Client: The target is L-dopachrome isomerase from Eubacteriales. Its site mixes aromatic rings with charged and polar groups, mostly on loops. How does a binder cover the greasy parts without leaving the polar ones unpaired?

The target sequence is: MPFIHVRTSGKISAEQKQELKADFGKQIGLLPGKTEQWLMIQFEEGCGLYFQGNEDPCALLDISVYGGAGSEAYENLTRALSGDIEKVLGIPGNRIYVKYAETEYWGWNKENF

The starting minibinder, of 71 residues, is: MSLAERMKALAEEIEEFIEEYGVDFKDLRAEAKMAYKSYVEGLPELSEEEAQELLDIYRAEFERRKAEVLS

Backbone model:
């Protein structure tokens, strides 16, 4: 059930989206019990996104999770996803935020879990 | 037991463990139930290999979490 929302001031080509989608699919298993099977990803590019008072390339990964993972799992995923963004989009790691939100309610197929 | 029956059994075992021990395994319960419903209803269609792979992942994770709780 995880959702990864990528927001960036830069542009993301179709090829870059496919590469990131594939990378994120492989990395989501760093949250124990999660798989690409139920992963949703959204790319939101060309945003009016500022960091340190400027619009130089930056990104926010806003990650929603049903149920909790341990802090070590989140640390590992943060390292992996930040690395993927840096590799594919060229955004330096010190301009990437990763944020997690755990929720008590998640619906699928007309029902909540 | 068939694959479908094993998937259903896992979801029920997780539910029973949550009820007995009051643990926060709701994510794993949901993953197992979603996989089971998808496999039996064909939405999304899961091959037998894909469904078996998901079952193995969820079973291993359930046993790992149980061991931490019971230790």
């Amino acid at each position: 059930m995880p959702f990864i929302h990528v927001r960036t001031s830069g542009k993301i080509s179709a090829e870059q989206k496919q590469e990131l989608k594939a990378d994120f699919g492989k990395q989501i298993g760093l949250l124990p019990g999660k798989t690409e099977q139920w992963l949703m990803i959204q790319f939101e590019e060309g945003c009016g996104l500022y960091f340190q008072g400027n619009e130089d390339p930056c990104a926010l990964l806003d990650i929603s999770v049903y149920g909790g993972a341990g802090s070590e799992a989140y640390e590992n995923l943060t390292r992996a996803l930040s690395g993927d963004i840096e590799k594919v989009l060229g955004i330096p790691g010190n301009r990437i935020y990763v944020k997690y939100a755990e929720t008590e309610y998640w619906g699928w197929n007309k029902e909540n879990f | 037991m068939s694959l479908a029956e094993r998937m259903k059994a896992l979801a029920e075992e997780i539910e029973e463990f949550i009820e007995e021990y009051g643990v926060d395994f709701k994510d794993l319960r949901a993953e197992a139930k979603m996989a089971y419903k998808s496999y039996v209803e064909g939405l999304p269609e899961l091959s037998e290999e894909e469904a078996q792979e998901l079952l193995d992942i969820y079973r291993a994770e359930f046993e790992r979490r149980k061991a931490e709780v019971l230790s």

Consultant: The starting design uses mainly two helices. Helix 2 lies against the target's M1, W38, Y66, W108 and F113, while helix 3 follows the target loop from P32 to W38. All structures and changes in binding here are computed predictions, with nothing measured. Each variant is compared with the baseline, the best design up to that point.

Client: What does E31→D, in binder helix 2, do?

Consultant: The modelled interface improves greatly, and this becomes the baseline. E31 touches and hydrogen-bonds to the target's M1 and W38, whereas D31 forms a salt bridge with target K34. The shorter side chain appears to place its charge better for that lysine. Elsewhere, binder D27 settles against K34 and binder I57 against target G33, although binder R65 loses its hydrogen bond to the backbone of target P32.

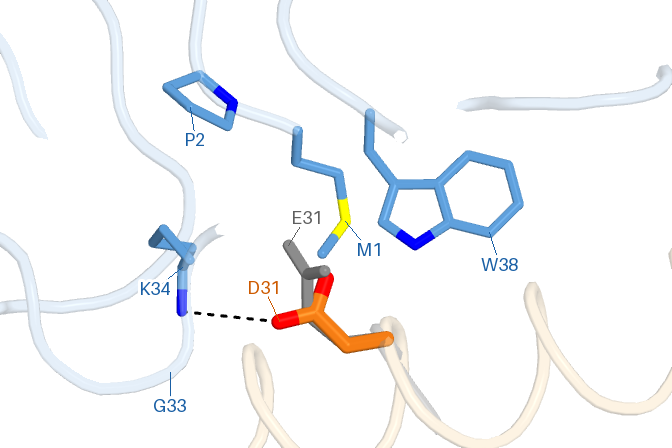
E31→D is shown with the old side chain gray, the new one orange, and target residues including M1, K34 and W38 blue. In every panel, a dashed line is a polar contact in that particular model; the description keeps to bonds found in a majority of the models.

Client: And K33→Y, on the same helix?

Consultant: It scores far below the baseline. Binder K33 has no stable partner on the target, and with tyrosine there the binder cannot be placed reliably. The contacts do not explain why.

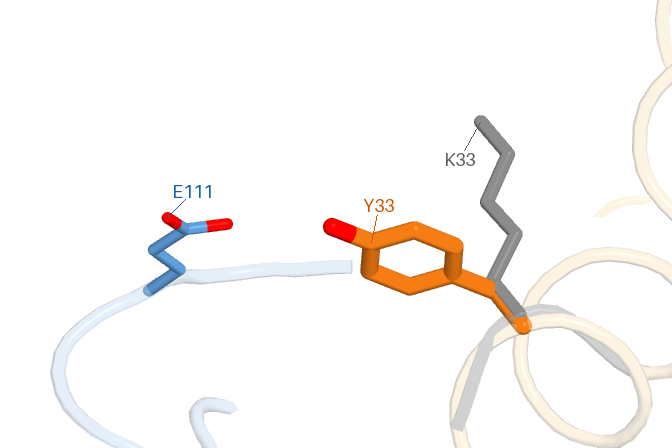
K33→Y is shown with target E111.

Client: What about E41→A/R65→A, in helices 2 and 3?

Consultant: This variant is predicted to bind much worse, and its position is uncertain. Binder E41 only grazes target N109, and R65 sits near the like charge of target K34, so neither looks essential. The cost may lie in the binder's own structure or charge distribution.

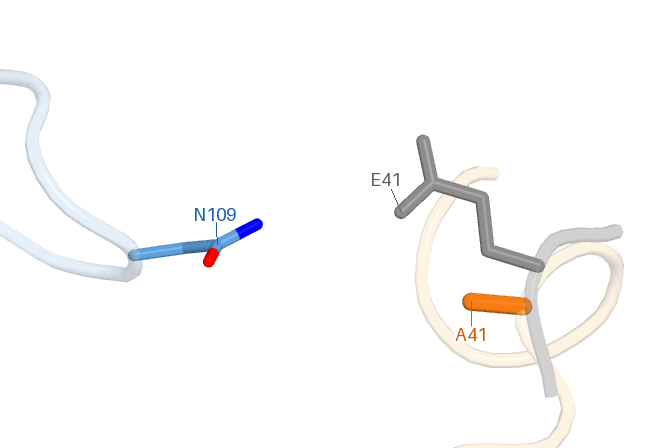
E41→A is shown near target N109, with the variant laid onto the earlier design's pose.

Client: How does K33→Y/E50→R fare?

Consultant: It scores above the baseline, and both mutations are carried forward. Neither old residue holds a steady contact. Now Y33 rests against target F113, and R50, on helix 3, hydrogen-bonds to target Q37. Since K33→Y alone does badly, E50→R evidently makes the difference, though whether the tyrosine helps in its company is unresolved.

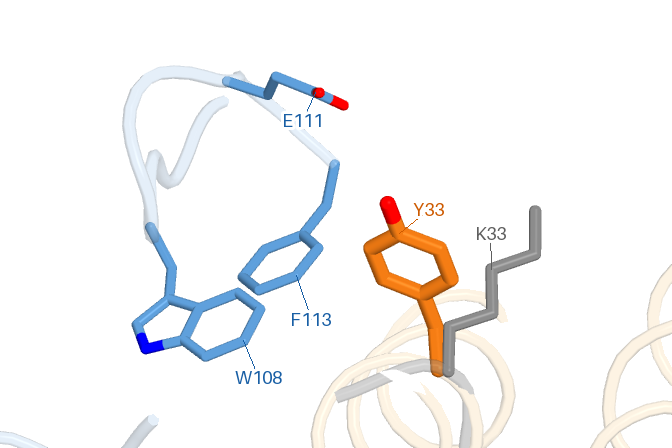
K33→Y is shown with target W108, E111 and F113.

Client: What happens with D27→L/M34→L, both in helix 2?

Consultant: The modelled interface deteriorates sharply, leaving no dependable binding position. Leucine cannot reproduce D27's salt bridge to target K34, and it is branched where M34 runs flexibly among the target's M1, W38, W108 and F113. Either change could contribute.

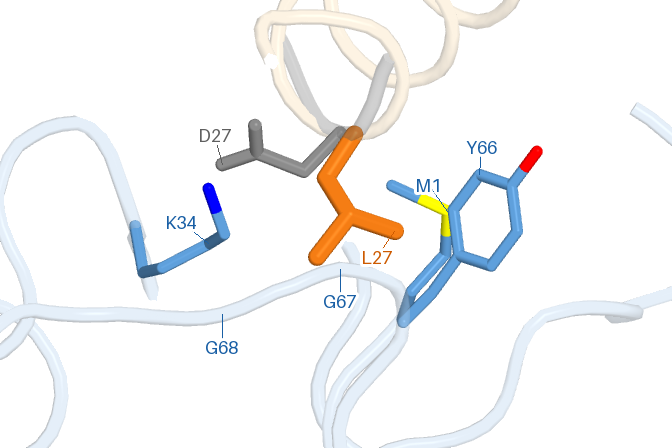
D27→L is overlaid on the earlier pose, near target M1, K34 and Y66.

Client: And K26→N/Y58→R, in helices 2 and 3?

Consultant: Predicted binding is much worse, and the variant finds no clear placement. In the baseline, binder K26 lies along target Y66 and G67, and Y58 hydrogen-bonds to target W38. Asparagine has less reach and arginine replaces a ring with a charge, but their effects cannot be separated.

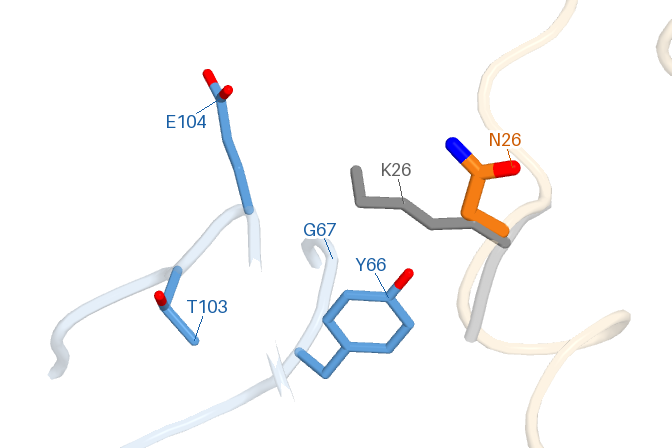
K26→N is overlaid on the earlier pose, near target Y66, G67 and E104.

Client: What of D24→N/M34→L, in a loop and helix 2?

Consultant: That scores below the baseline. Binder position 24 skims target G67 and G68 with either side chain. L34 keeps the target's W38, W108 and F113 but loses M1, which binder D31 now touches. Leucine may fill this space less well than methionine, although the lost charge at 24 could also matter.

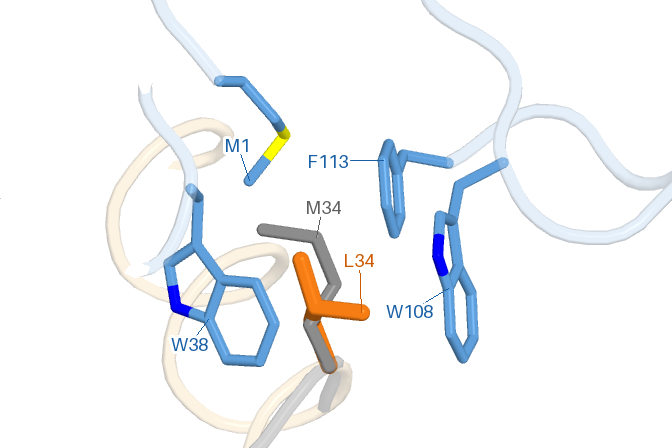
M34→L is shown among target M1, W38, W108 and F113.

Client: Suppose the mutations are K26→N/M34→Y.

Consultant: The variant is predicted to bind far worse. Its placement is too uncertain to show what replaces K26's contact with target Y66 and G67, or M34's with the aromatic cluster. A rigid tyrosine may not fit there, but K26→N is also present in an earlier poor variant.

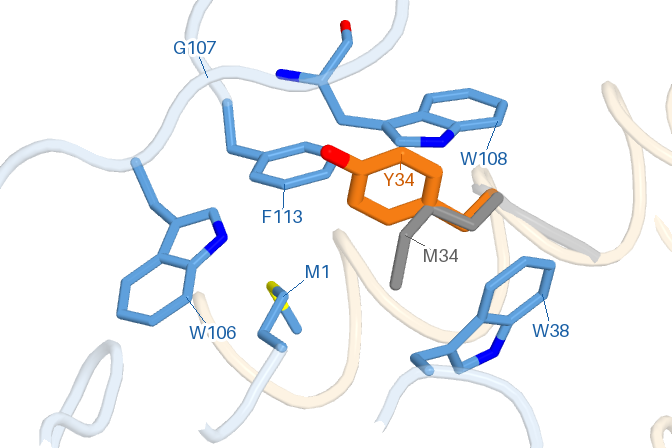
M34→Y is overlaid on the earlier pose, among target M1, W38, W108 and F113.

Client: What does D27→I/R64→T give?

Consultant: A large deterioration of the modelled interface, with no trustworthy arrangement. Binder R64, on helix 3, only brushes target P32, while D27 pairs with target K34. Both variants with a hydrophobic residue at 27 do badly, which suggests that the salt bridge matters, though neither isolates it.

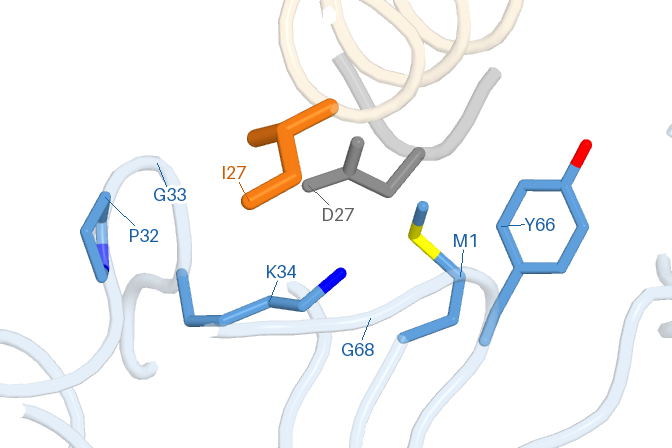
D27→I is shown with target M1, K34 and Y66.

Client: How about K37→Q/L46→H, in helix 2 and the following loop?

Consultant: It is predicted to bind worse. Q37 leans on target W108, as the lysine does. H46 hydrogen-bonds to target Q37 and meets target W38, where leucine hardly reaches the former. Added contacts therefore need not help; losing a positive charge or partly burying a polar histidine might outweigh them.

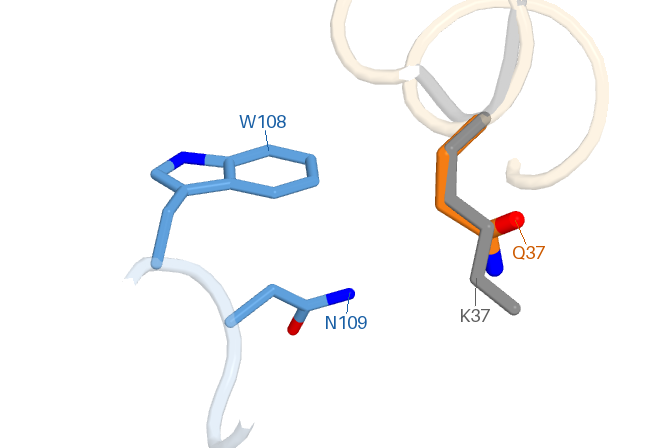
K37→Q is shown beside target W108 and N109.

Client: And K37→R alone?

Consultant: It scores about level with the baseline, which stays as it is. Both side chains lie against target W108, and one long, positively charged residue seems to serve as well as the other.

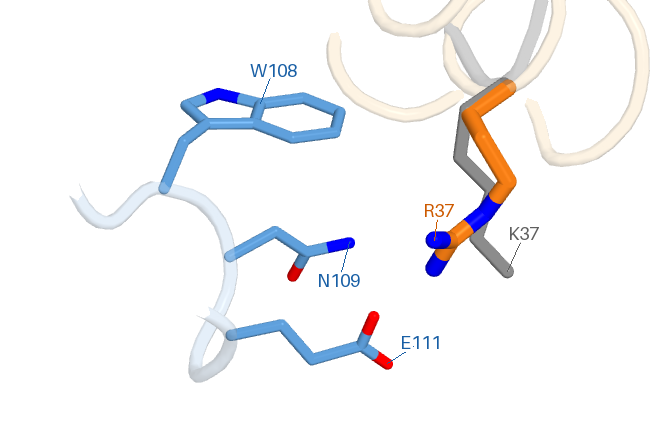
K37→R is shown beside target W108, N109 and E111.

Client: What about S38→Q/E61→D, in helices 2 and 3?

Consultant: The modelled interface deteriorates markedly. Binder S38 has only glancing contact with target W38 and W108, while Q38 presses against W38. D61 keeps target G33 but loses P32, and binder D27 gains target G67. Crowding at 38 and lost reach at 61 are both plausible causes.

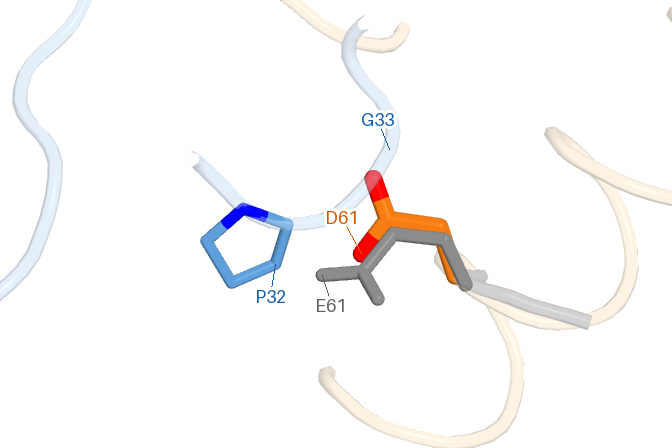
E61→D is shown beside target P32 and G33.

Client: How does D24→N/A30→V come out?

Consultant: Far below the baseline, without a reliable binding geometry. Binder D24 is peripheral, but A30, on helix 2, nestles against the target's M1, Y66 and F113. Valine may be too bulky there, and it suits helices less well, although the mutation at 24 clouds that reading.

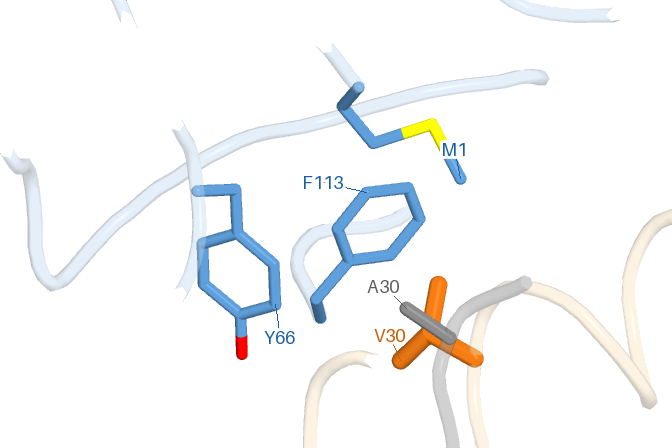
A30→V is shown among target M1, Y66 and F113.

Client: And A35→F/E61→Y, in helices 2 and 3?

Consultant: This pair is predicted to bind much worse, and where it would sit is unclear. Binder A35 scarcely meets target W38, and E61 lies over target P32 and G33. There may be too little room for a ring at one or both positions.

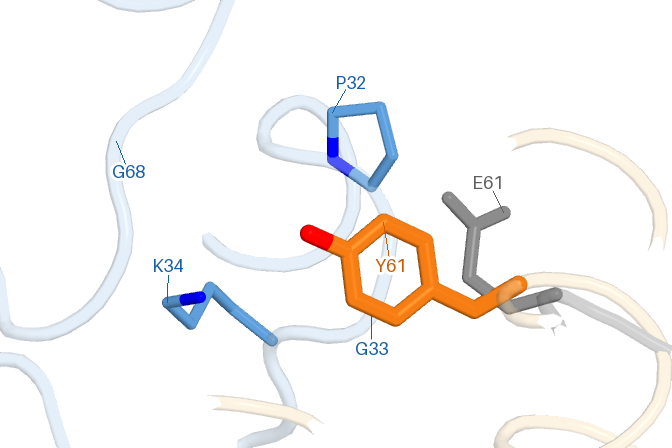
E61→Y is shown near target P32, G33 and K34.

Client: What follows from D24→K/A30→G?

Consultant: The modelled interface deteriorates severely. K24 loses the faint contact with target G67 and G68. G30 loses target Y66 and only grazes M1 and F113, and binder D27 no longer lies closely against target K34. Glycine removes a methyl group and loosens helices, so alanine may be the best-fitting size, but position 24 again changes too.

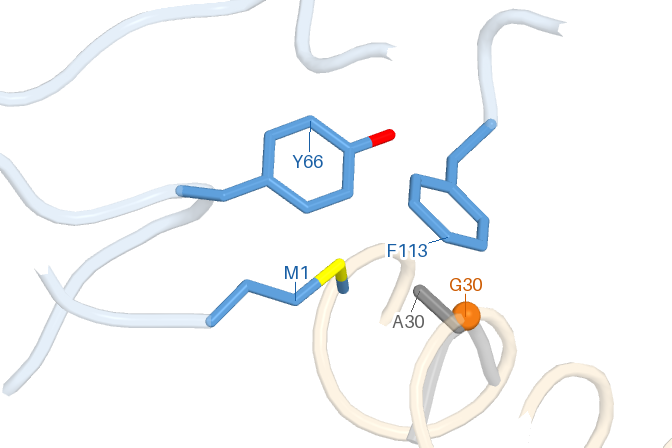
A30→G is shown among target M1, Y66 and F113.

Client: What about K37→R/P44→L, in helix 2 and the following loop?

Consultant: The variant is predicted to bind better and becomes the baseline, with both mutations kept. R37 retains target W108. P44 has no lasting contact in the previous baseline, whereas L44 reaches both target W38 and W108. Binder L43 also gains target W108, K26 gains target E104, and D31 gains target M1. Because K37→R alone is neutral, the leucine probably supplies the gain by covering the tryptophans with nonpolar surface.

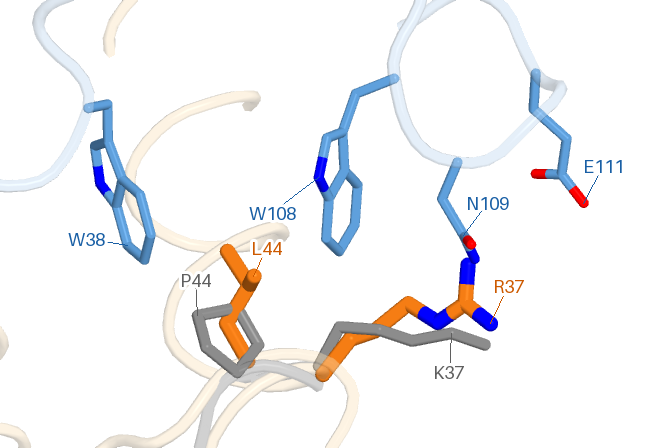
K37→R/P44→L is shown with target W38, W108, N109 and E111.

Client: And M34→F?

Consultant: It scores far below the baseline. F34 touches the same target residues as M34 now does, W38, W108 and F113, while binder L43 loses target N109. That small difference hardly explains the drop. Leucine and tyrosine at 34 also appear only in poorer variants, so methionine's slender flexibility may be what fits.

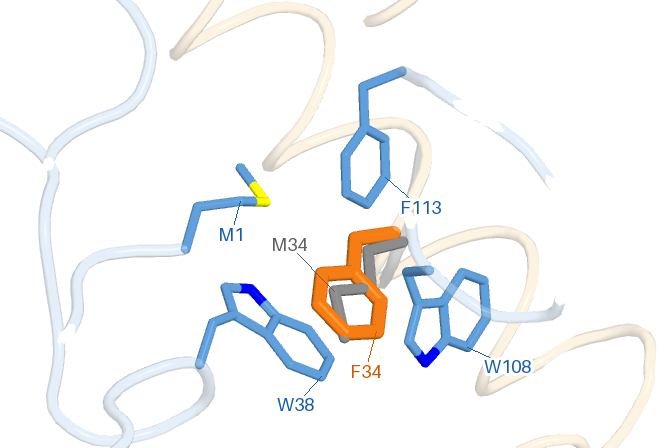
M34→F is shown among target M1, W38, W108 and F113.

Client: Which design is best overall?

Consultant: The one carrying E31→D/K33→Y/K37→R/P44→L/E50→R. It is predicted to bind far better than the start, and its interface is modelled with confidence.

Its sequence is: MSLAERMKALAEEIEEFIEEYGVDFKDLRADAYMAYRSYVEGLLELSEERAQELLDIYRAEFERRKAEVLS

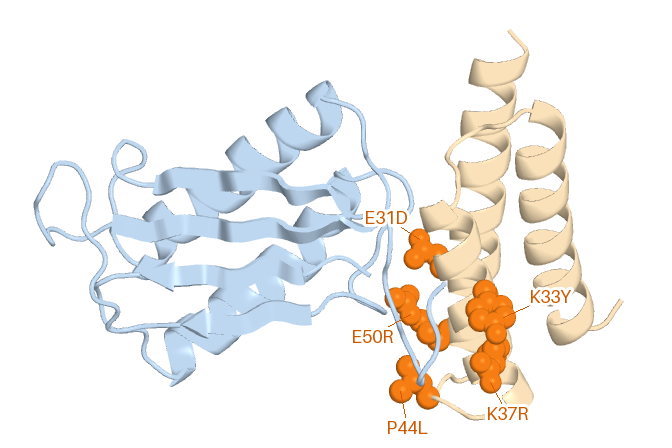
The final complex is shown with the target pale blue, the binder pale orange, and side chains that differ from the start as orange spheres.

Client: So what does this target want from a binder?

Consultant: The predictions favor short acidic side chains at binder positions 27 and 31, both paired with target K34; the evidence is clearest for D31. Over the hydrophobic patch, they favor a small A30 against target M1, Y66 and F113, a flexible M34 among the aromatic rings, and a loop leucine at 44 covering target W38 and W108. Either lysine or arginine serves at 37.

Around that core, they favor R50 hydrogen-bonding to target Q37, together with Y33 against target F113. Binder K26 by target Y66 and E104, Y58 by target W38, and E61 by target P32 and G33 are worth keeping, though that evidence comes from paired mutations. The predictions argue against phenylalanine at 34 and against Y33 without R50. More tentatively, they disfavor leucine or tyrosine at 34, hydrophobic residues at 27, valine or glycine at 30, and extra bulk at 35 or 38.